Side-chain recognition of a receiver domain by a helical minibinder

The target was the response regulator receiver domain protein of Planctomycetes bacterium Pan216, possibly a single domain of a larger chain.

Target sequence: MSHWILVVDHQPRSRHLLREELERDFHVVAPESGRAARRLLEDMIFDLAIIDMRLPDVNVPEWLDDIGDHTAFFALADEGELVSASHILLDALHYGAERVFEKNVPAHYILDSVRAYFESDCFADRQACRKVPMRFVQKHAACV

The site spanned the target helix bearing Leu90, Leu93 and His94, the strand from Arg99 to Glu102, and the helical region around Ser113 and Ala116. A 71-residue minibinder faced it mainly with its second and third helices.

Starting binder sequence: MSKGDKEKIKELIGLLEETVEHKSKGRKKEAREVMKKFLEKKEEYFGFDVEVARYMPRRYNAIALKKDREN

Structure prediction before any mutation:
């Protein structure tokens, strides 16, 4: 059984490396922008999203409040000079990220974490709940 | 690192462990509240300390991975 992963990273090199690593085990869709990723989540079901916290075209914190309830996600951030990746990643945990990574970690660390997550009880519980793409989720209907 | 700093780090790690426990049980609101407390305490105790800030996401992932493998 092969899971579907959305990789959201506007930087071509990091997006390519992560896609190649994950495609060993999983189906990967890796759009070039946050807006394209948002549209994909409206129309398709993913078992996990891996999202760069620093997307130039999307308000990521606002988007994550919606995603966290619908689609499990891991967060990535660069080790930046002006804004610490570490502080960005801690904020992502607050917004509901299941795991967080600096983008400079080897891609196989992320792959190992994805494998462990898909085998976890937490993932199994989410699968029992989530059935539809985001555009079909009613504002007052709850998958509880 | 001082003894007082070690106790503060231990407290912060405990909050990360609580966050993982709540997430593992689907308690999203509780996890978010514990993580808010973590952020407030980290800022109070260590402010802008880069090494403490870098340590905590790595520690969280280790706790979460261990929890995943126990189940």
């Amino acid at each position: 059984m092969s899971h579907w992963i959305l990789v959201v990273d506007h930087q071509p090199r990091s997006r390519h490396l992560l896609r190649e690593e994950l495609e060993r085990d999983f189906h990967v869709v890796a759009p070039e922008s946050g807006r394209a990723a948002r549209r994909l989540l409206e129309d398709m079901i993913f078992d996990l999203a891996i999202i760069d916290m620093r997307l130039p075209d999307v308000n990521v914190p606002e988007w994550l409040d919606d995603i966290g309830d619908h689609t499990a996600f891991f967060a990535l951030a660069d080790e930046g000079e002006l804004v610490s990746a570490s502080h960005i990643l801690l904020d992502a945990l607050h917004y509901g990220a299941e795991r967080v990574f600096e983008k400079n970690v080897p891609a196989h660390y992320i792959l190992d974490s994805v494998r462990a997550y898909f085998e976890s009880d937490c993932f199994a519980d989410r699968q029992a709940c989530r059935k539809v793409p985001m555009r079909f989720v009613q504002k007052h209907a709850a998958c509880v | 690192m001082s003894k007082g700093d070690k106790e503060k780090i231990k407290e912060l790690i405990g909050l990360l462990e609580e966050t993982v426990e709540h997430k593992s049980k689907g308690r999203k609101k509780e996890a978010r509240e514990v993580m808010k407390k973590f952020l407030e305490k980290k800022e109070e105790y260590f402010g802008f300390d880069v090494e403490v800030a870098r340590y905590m996401p790595r520690r969280y992932n280790a706790i979460a991975l261990k929890k995943d493998r126990e189940n």

All structures and binding outcomes were computed, and none was measured. Every replacement was made in the binder, on the current lead, which was initially the starting design.

(1) R32S/L39F altered helix 2, where Arg32 formed a salt bridge with target Asp65 and Leu39 lay against target Leu90. Both also touched target His94. The pair was predicted to weaken binding greatly, and no reliable pose emerged. Serine may have been too short to replace arginine, or phenylalanine too bulky to replace leucine.

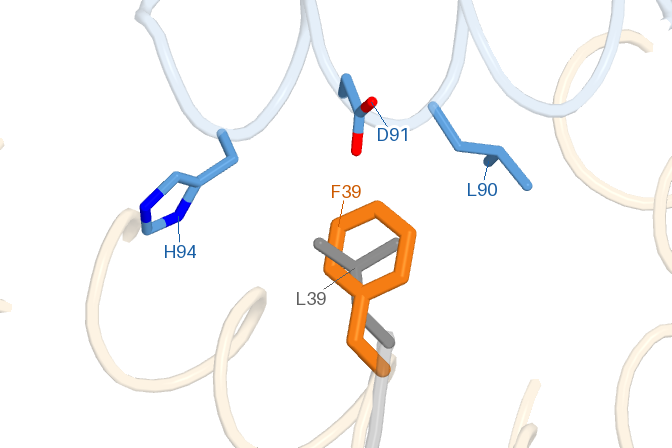
L39F beside target Leu90, Asp91 and His94, with the old side chain gray, the new one orange and target residues blue. The close-ups each come from a single predicted structure, whose polar contacts are dashed; a bond that most other predictions lack is treated as absent in the text.

(2) R54K/N61W replaced Arg54, which grazed target Ser86 and Glu102, and Asn61, which hydrogen-bonded to the backbone of target Val100. The change was computed to be highly unfavorable for binding and left the pose uncertain. A large indole would probably struggle to reproduce the amide's bond to the strand, although N61W was not tested alone.

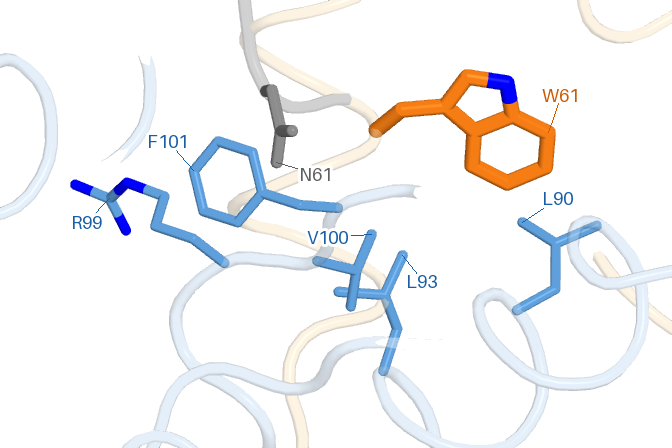
N61W, laid onto the earlier design's pose, with target Arg99, Val100 and Phe101.

(3) K36S/Y60M removed a light touch of Lys36 on target His94 and the ring of Tyr60, which rested on target Leu93. Predicted binding afterward was weaker, with no dependable placement of the binder. Flexible methionine may have covered the leucine less well than a flat ring.

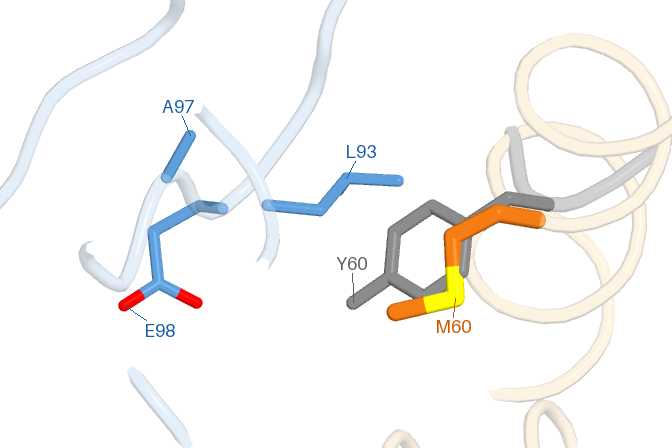
Y60M with target Leu93, Ala97 and Glu98.

(4) L39Q/Y60E put polar side chains in place of Leu39, on target Leu90 and His94, and Tyr60, on target Leu93. The calculations indicated that this strongly disfavored complex formation, and they settled on no pose. Burying an amide and a carboxylate against leucines would plausibly cost hydration with little return.

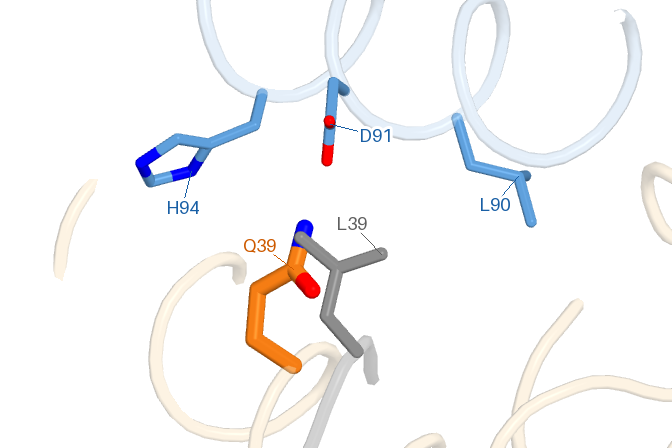
L39Q, laid onto the earlier design's pose, with target Leu90, Asp91 and His94.

(5) F48L/Y60F changed Phe48, a loop residue without steady target contact, and removed the hydroxyl from the ring on target Leu93. The binder was a stronger predicted hit and became the current lead. Phe60 still lay on Leu93, and Leu48 brushed target His87. Binder Lys23 gained a salt bridge with target Glu98 and a hydrogen bond to the backbone of target Gly96. The hydroxyl thus appeared dispensable, but the gain could have come from either replacement.

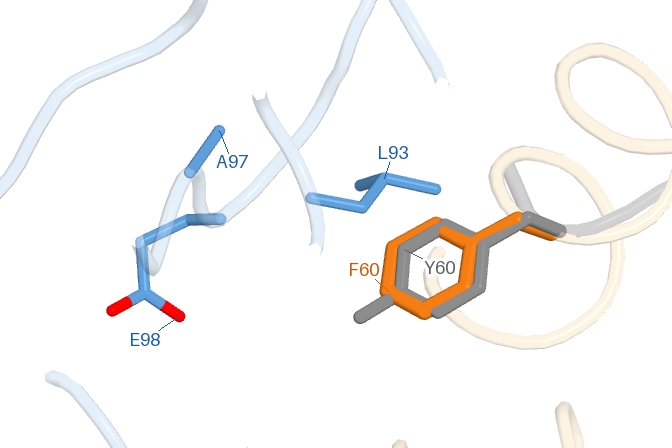
Y60F with target Leu93, Ala97 and Glu98.

(6) F38Y/R69T added a hydroxyl to Phe38, which leaned on target Leu90, and shortened Arg69, which had no steady partner. The predicted affinity trailed far behind that of the current lead, and the pose was unresolved. The hydroxyl may have been ill suited to nonpolar surroundings, though a cost from Thr69 could not be excluded.

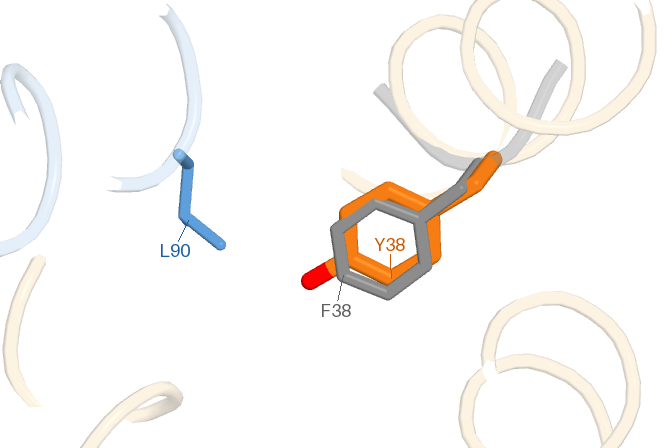
F38Y, laid onto the earlier design's pose, with target Leu90.

(7) K42Y/D49H replaced Lys42, which lay along target Leu90, and loop residue Asp49, at the edge of target His87. In the model they weakened binding severely, leaving no trustworthy complex. A rigid ring may not have fitted where the lysine chain did, but there were no new contacts to confirm this.

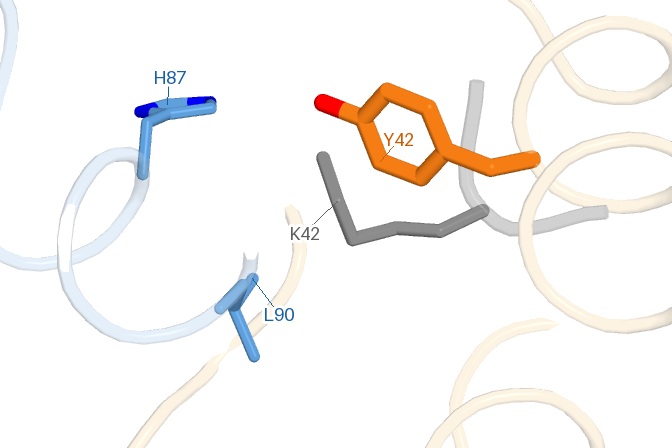
K42Y, laid onto the earlier design's pose, with target His87 and Leu90.

(8) K28R exchanged one cation for another in helix 2, where Lys28 touched target Asp69 and lay near the like charge of target Arg126. The replacement was predicted to be favorable for binding and entered the current lead. Arg28 formed a salt bridge with target Asp125 and packed against Arg126 despite their shared charge. Its longer reach and broad guanidinium group probably suited this mixed-charge surface.

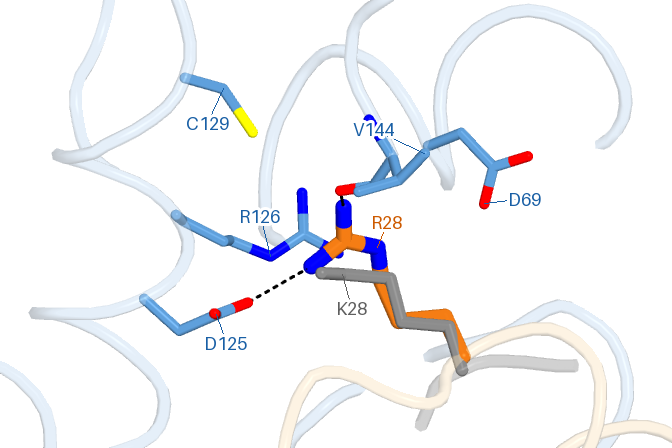
K28R with target Asp69, Asp125 and Arg126.

(9) M35F/L65D replaced Met35, which covered target Leu93 and His94, and Leu65, which only skimmed target Arg99 and Ala116. Modelled binding was stronger, and both replacements were carried forward. Phe35 kept the methionine's partners and also reached target Leu90, from which binder Leu39 withdrew. Binder Asp65 formed a salt bridge with target Arg99 and a hydrogen bond with target Ser113. Each new side chain seemed to match its surroundings, one nonpolar and one polar, but their contributions were not separated.

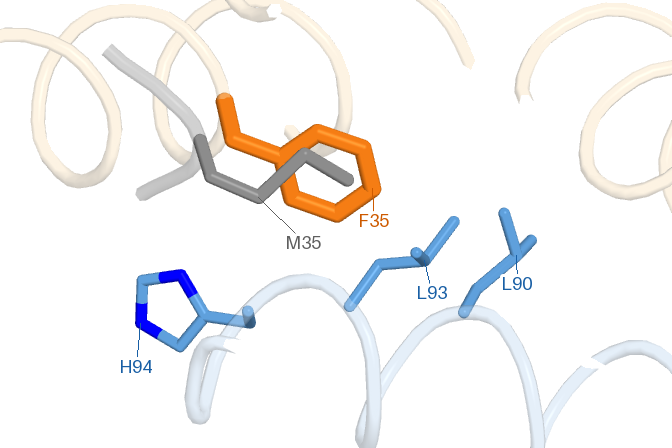
M35F with target Leu90, Leu93 and His94.

(10) R32H/F35Y changed Arg32, now hydrogen-bonded to the backbone of target His94, and Phe35, which spanned target Leu90, Leu93 and His94. The calculations indicated that the pair disfavored complex formation. His32 still touched His94 but lacked the backbone bond, and binder Lys23 lost its bond to target Gly96. Tyr35 traded packing on Leu90 for a hydrogen bond to its backbone. This bond and a new salt bridge from binder Arg28 to target Glu98 apparently did not repay the losses.

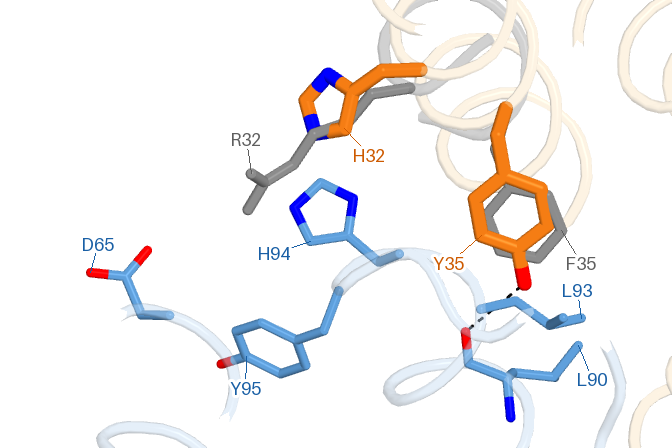
R32H/F35Y with target Leu90, Leu93 and His94.

(11) N71H replaced the binder's terminal residue, which rested on target Asp121. The variant was a comparable predicted hit to the current lead and was not retained. His71 only grazed target Glu119 and Asp121, suggesting that this peripheral contact mattered little.

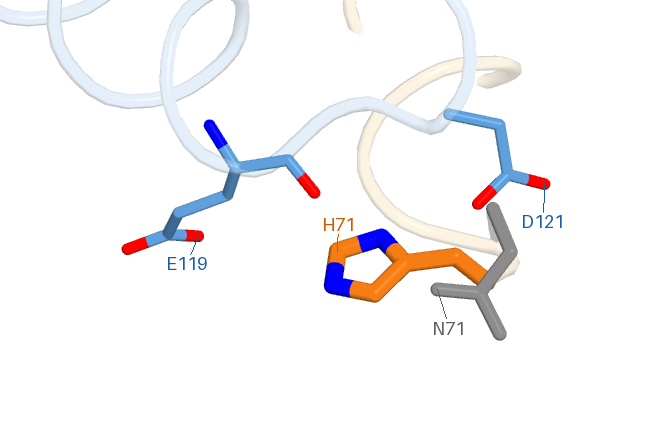
N71H with target Glu119 and Asp121.

(12) F38W/F60M enlarged the ring on target Leu90 and removed the one on target Leu93. The expected affinity fell well short of the current lead's, and no credible pose was found. Both new residues were hydrophobic, so shape was the likelier problem. Methionine at position 60 had also accompanied the loss in design 3.

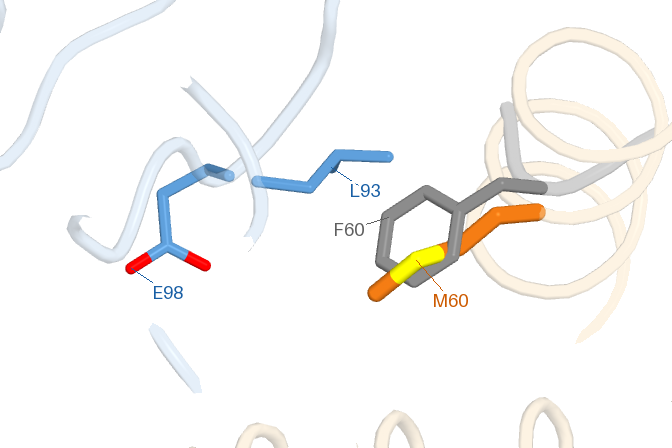
F60M with target Leu93 and Glu98.

(13) R54E reversed the charge of a helix 3 residue that made only glancing contact with target Ser86 and Glu102. It left predicted binding about as it was and was not adopted. Glu54 sat near the like charge of target Glu79 without evident penalty. This tolerance suggested that N61W had been the more damaging replacement in design 2.

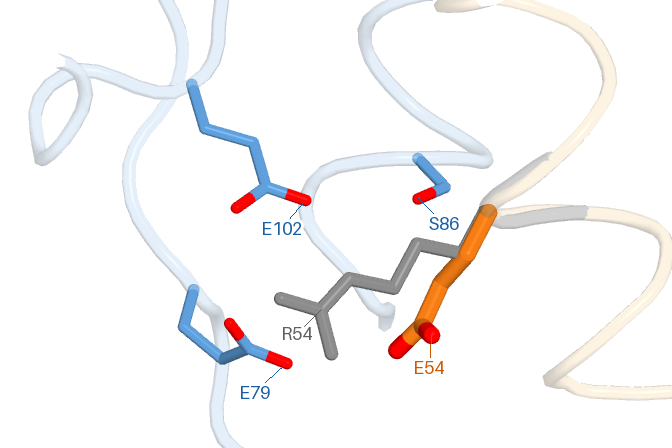
R54E with target Glu79, Ser86 and Glu102.

(14) D65L/R69K restored leucine in place of binder Asp65, the partner of target Arg99 and Ser113. It also replaced Arg69, which by now bonded to the backbone of target Asp112 and lay on target Ala116. The combination was computed to be very unfavorable for binding. Leu65 merely brushed Ala116, Lys69 found no steady partner, and binder Asn61 lost its packing on Arg99. The loss of this polar network probably explained the decline, and lysine's charge alone did not preserve the arginine's contacts.

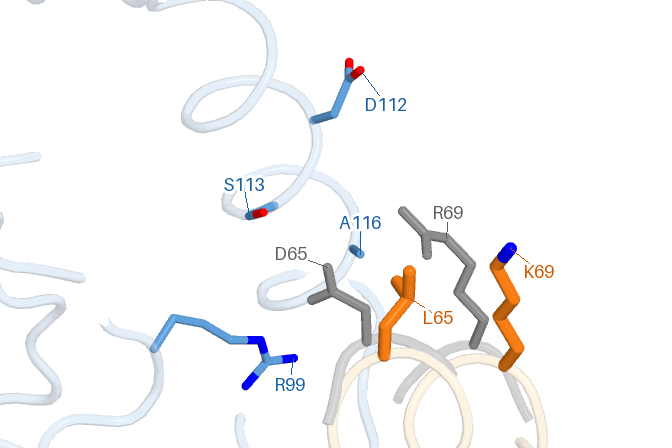
D65L/R69K with target Arg99, Asp112, Ser113 and Ala116.

(15) P57E/D65N replaced Pro57, seated on target Leu89 and Leu90, and neutralized binder Asp65, which engaged target Arg99 and Ser113. Predicted binding was weaker. Glu57 hydrogen-bonded to target Ser86, but it left Leu90 and approached the like charge of target Glu102. Asn65 offered Arg99 a hydrogen bond in place of the salt bridge and lost Ser113, while binder Lys23 lost its bond to target Gly96. Either reduced nonpolar cover or poorer charge matching could have been responsible.

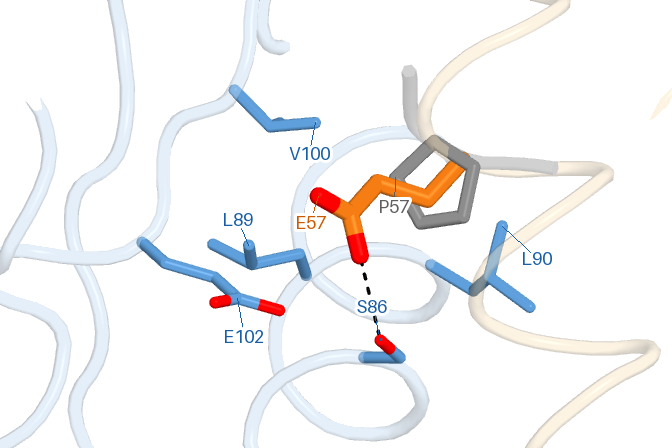
P57E with target Ser86, Leu89, Leu90 and Glu102.

(16) L39R/A64V replaced Leu39, on target His94, and Ala64, which nestled against target Arg99 and hydrogen-bonded to it through the backbone. According to the calculations, the pair strongly disfavored complex formation. Arg39 reached target Leu90 and formed a salt bridge with target Asp91. However, Val64 scarcely met target Glu98 and Arg99, and binder Asp65 lost its bond to target Ser113. The branched valine may have held helix 3 away from the strand.

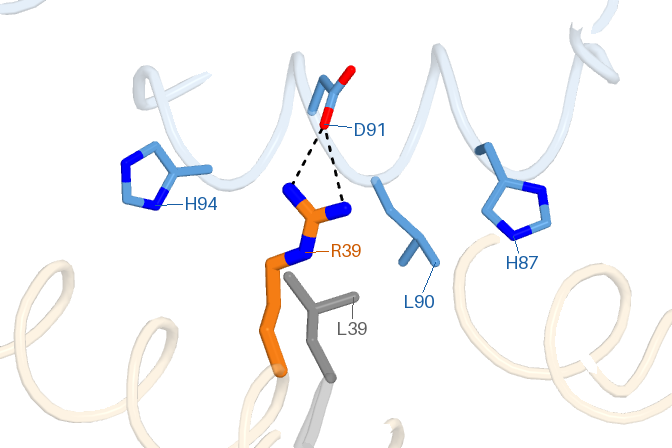
L39R with target Leu90, Asp91 and His94.

(17) R54Q/F60E changed Arg54, lightly touching target Ser86 and Glu102, and Phe60, packed on target Leu93. The binder was a much weaker predicted hit, with no well-defined pose. Since position 54 had tolerated even charge reversal, a carboxylate facing Leu93 was the likelier cause, consistent with design 4.

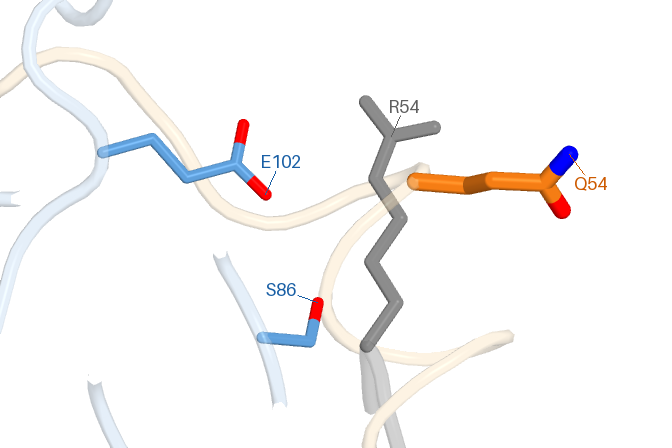
R54Q, laid onto the earlier design's pose, with target Ser86 and Glu102.

(18) A64R/N71Q lengthened Ala64, against target Arg99, and Asn71, against target Asp121. The computed affinity was far below that of the current lead. Gln71 kept the Asp121 contact. Arg64 formed a salt bridge with target Glu98 but brought positive charge beside Arg99, and binder Asp65 again lost its bond to target Ser113. Together with design 16, this suggested little room at position 64.

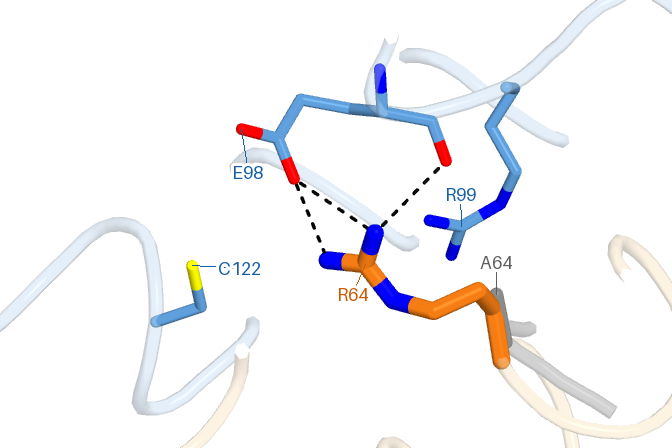
A64R with target Glu98, Arg99 and Cys122.

Design 9 was the best overall, carrying K28R/M35F/F48L/Y60F/L65D. Its interface was modelled with confidence, and its predicted binding was far stronger than that of the starting design. In the final model, binder Arg28 paired with target Asp69 rather than Asp125, so its exact partner remained uncertain.

Final binder sequence: MSKGDKEKIKELIGLLEETVEHKSKGRRKEAREVFKKFLEKKEEYFGLDVEVARYMPRRFNAIADKKDREN

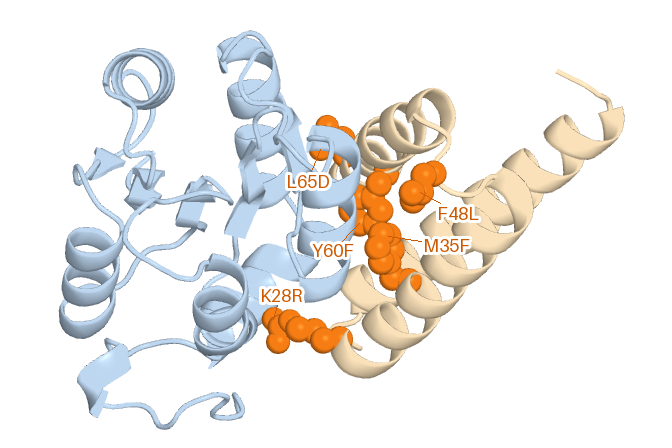
The whole final complex, with the target pale blue, the binder pale orange and side chains that differ from the start as orange spheres.

The predictions favored a closely fitted nonpolar cover over target Leu89, Leu90, Leu93 and His94. The binder supplied it with phenylalanines at 35, 38 and 60, Leu39, Pro57 and the hydrocarbon chain of Lys42. Around this core they favored Lys23 at target Gly96 and Glu98, Arg28 near target acids, and Arg32 and Asn61 for bonds to the target backbone. At target Arg99 they favored a small residue at binder position 64 and aspartates at 65 and 68, with Arg69 reaching target Asp112. Positions 54 and 71 appeared more permissive.

Because most replacements came in pairs, the features to avoid were inferred: charge or loss of the ring at 60, a larger or hydroxylated ring at 38, bulk at 61 or 64, and loss of the carboxylate at 65. New salt bridges did not rescue predicted binding when established contacts were lost along the way.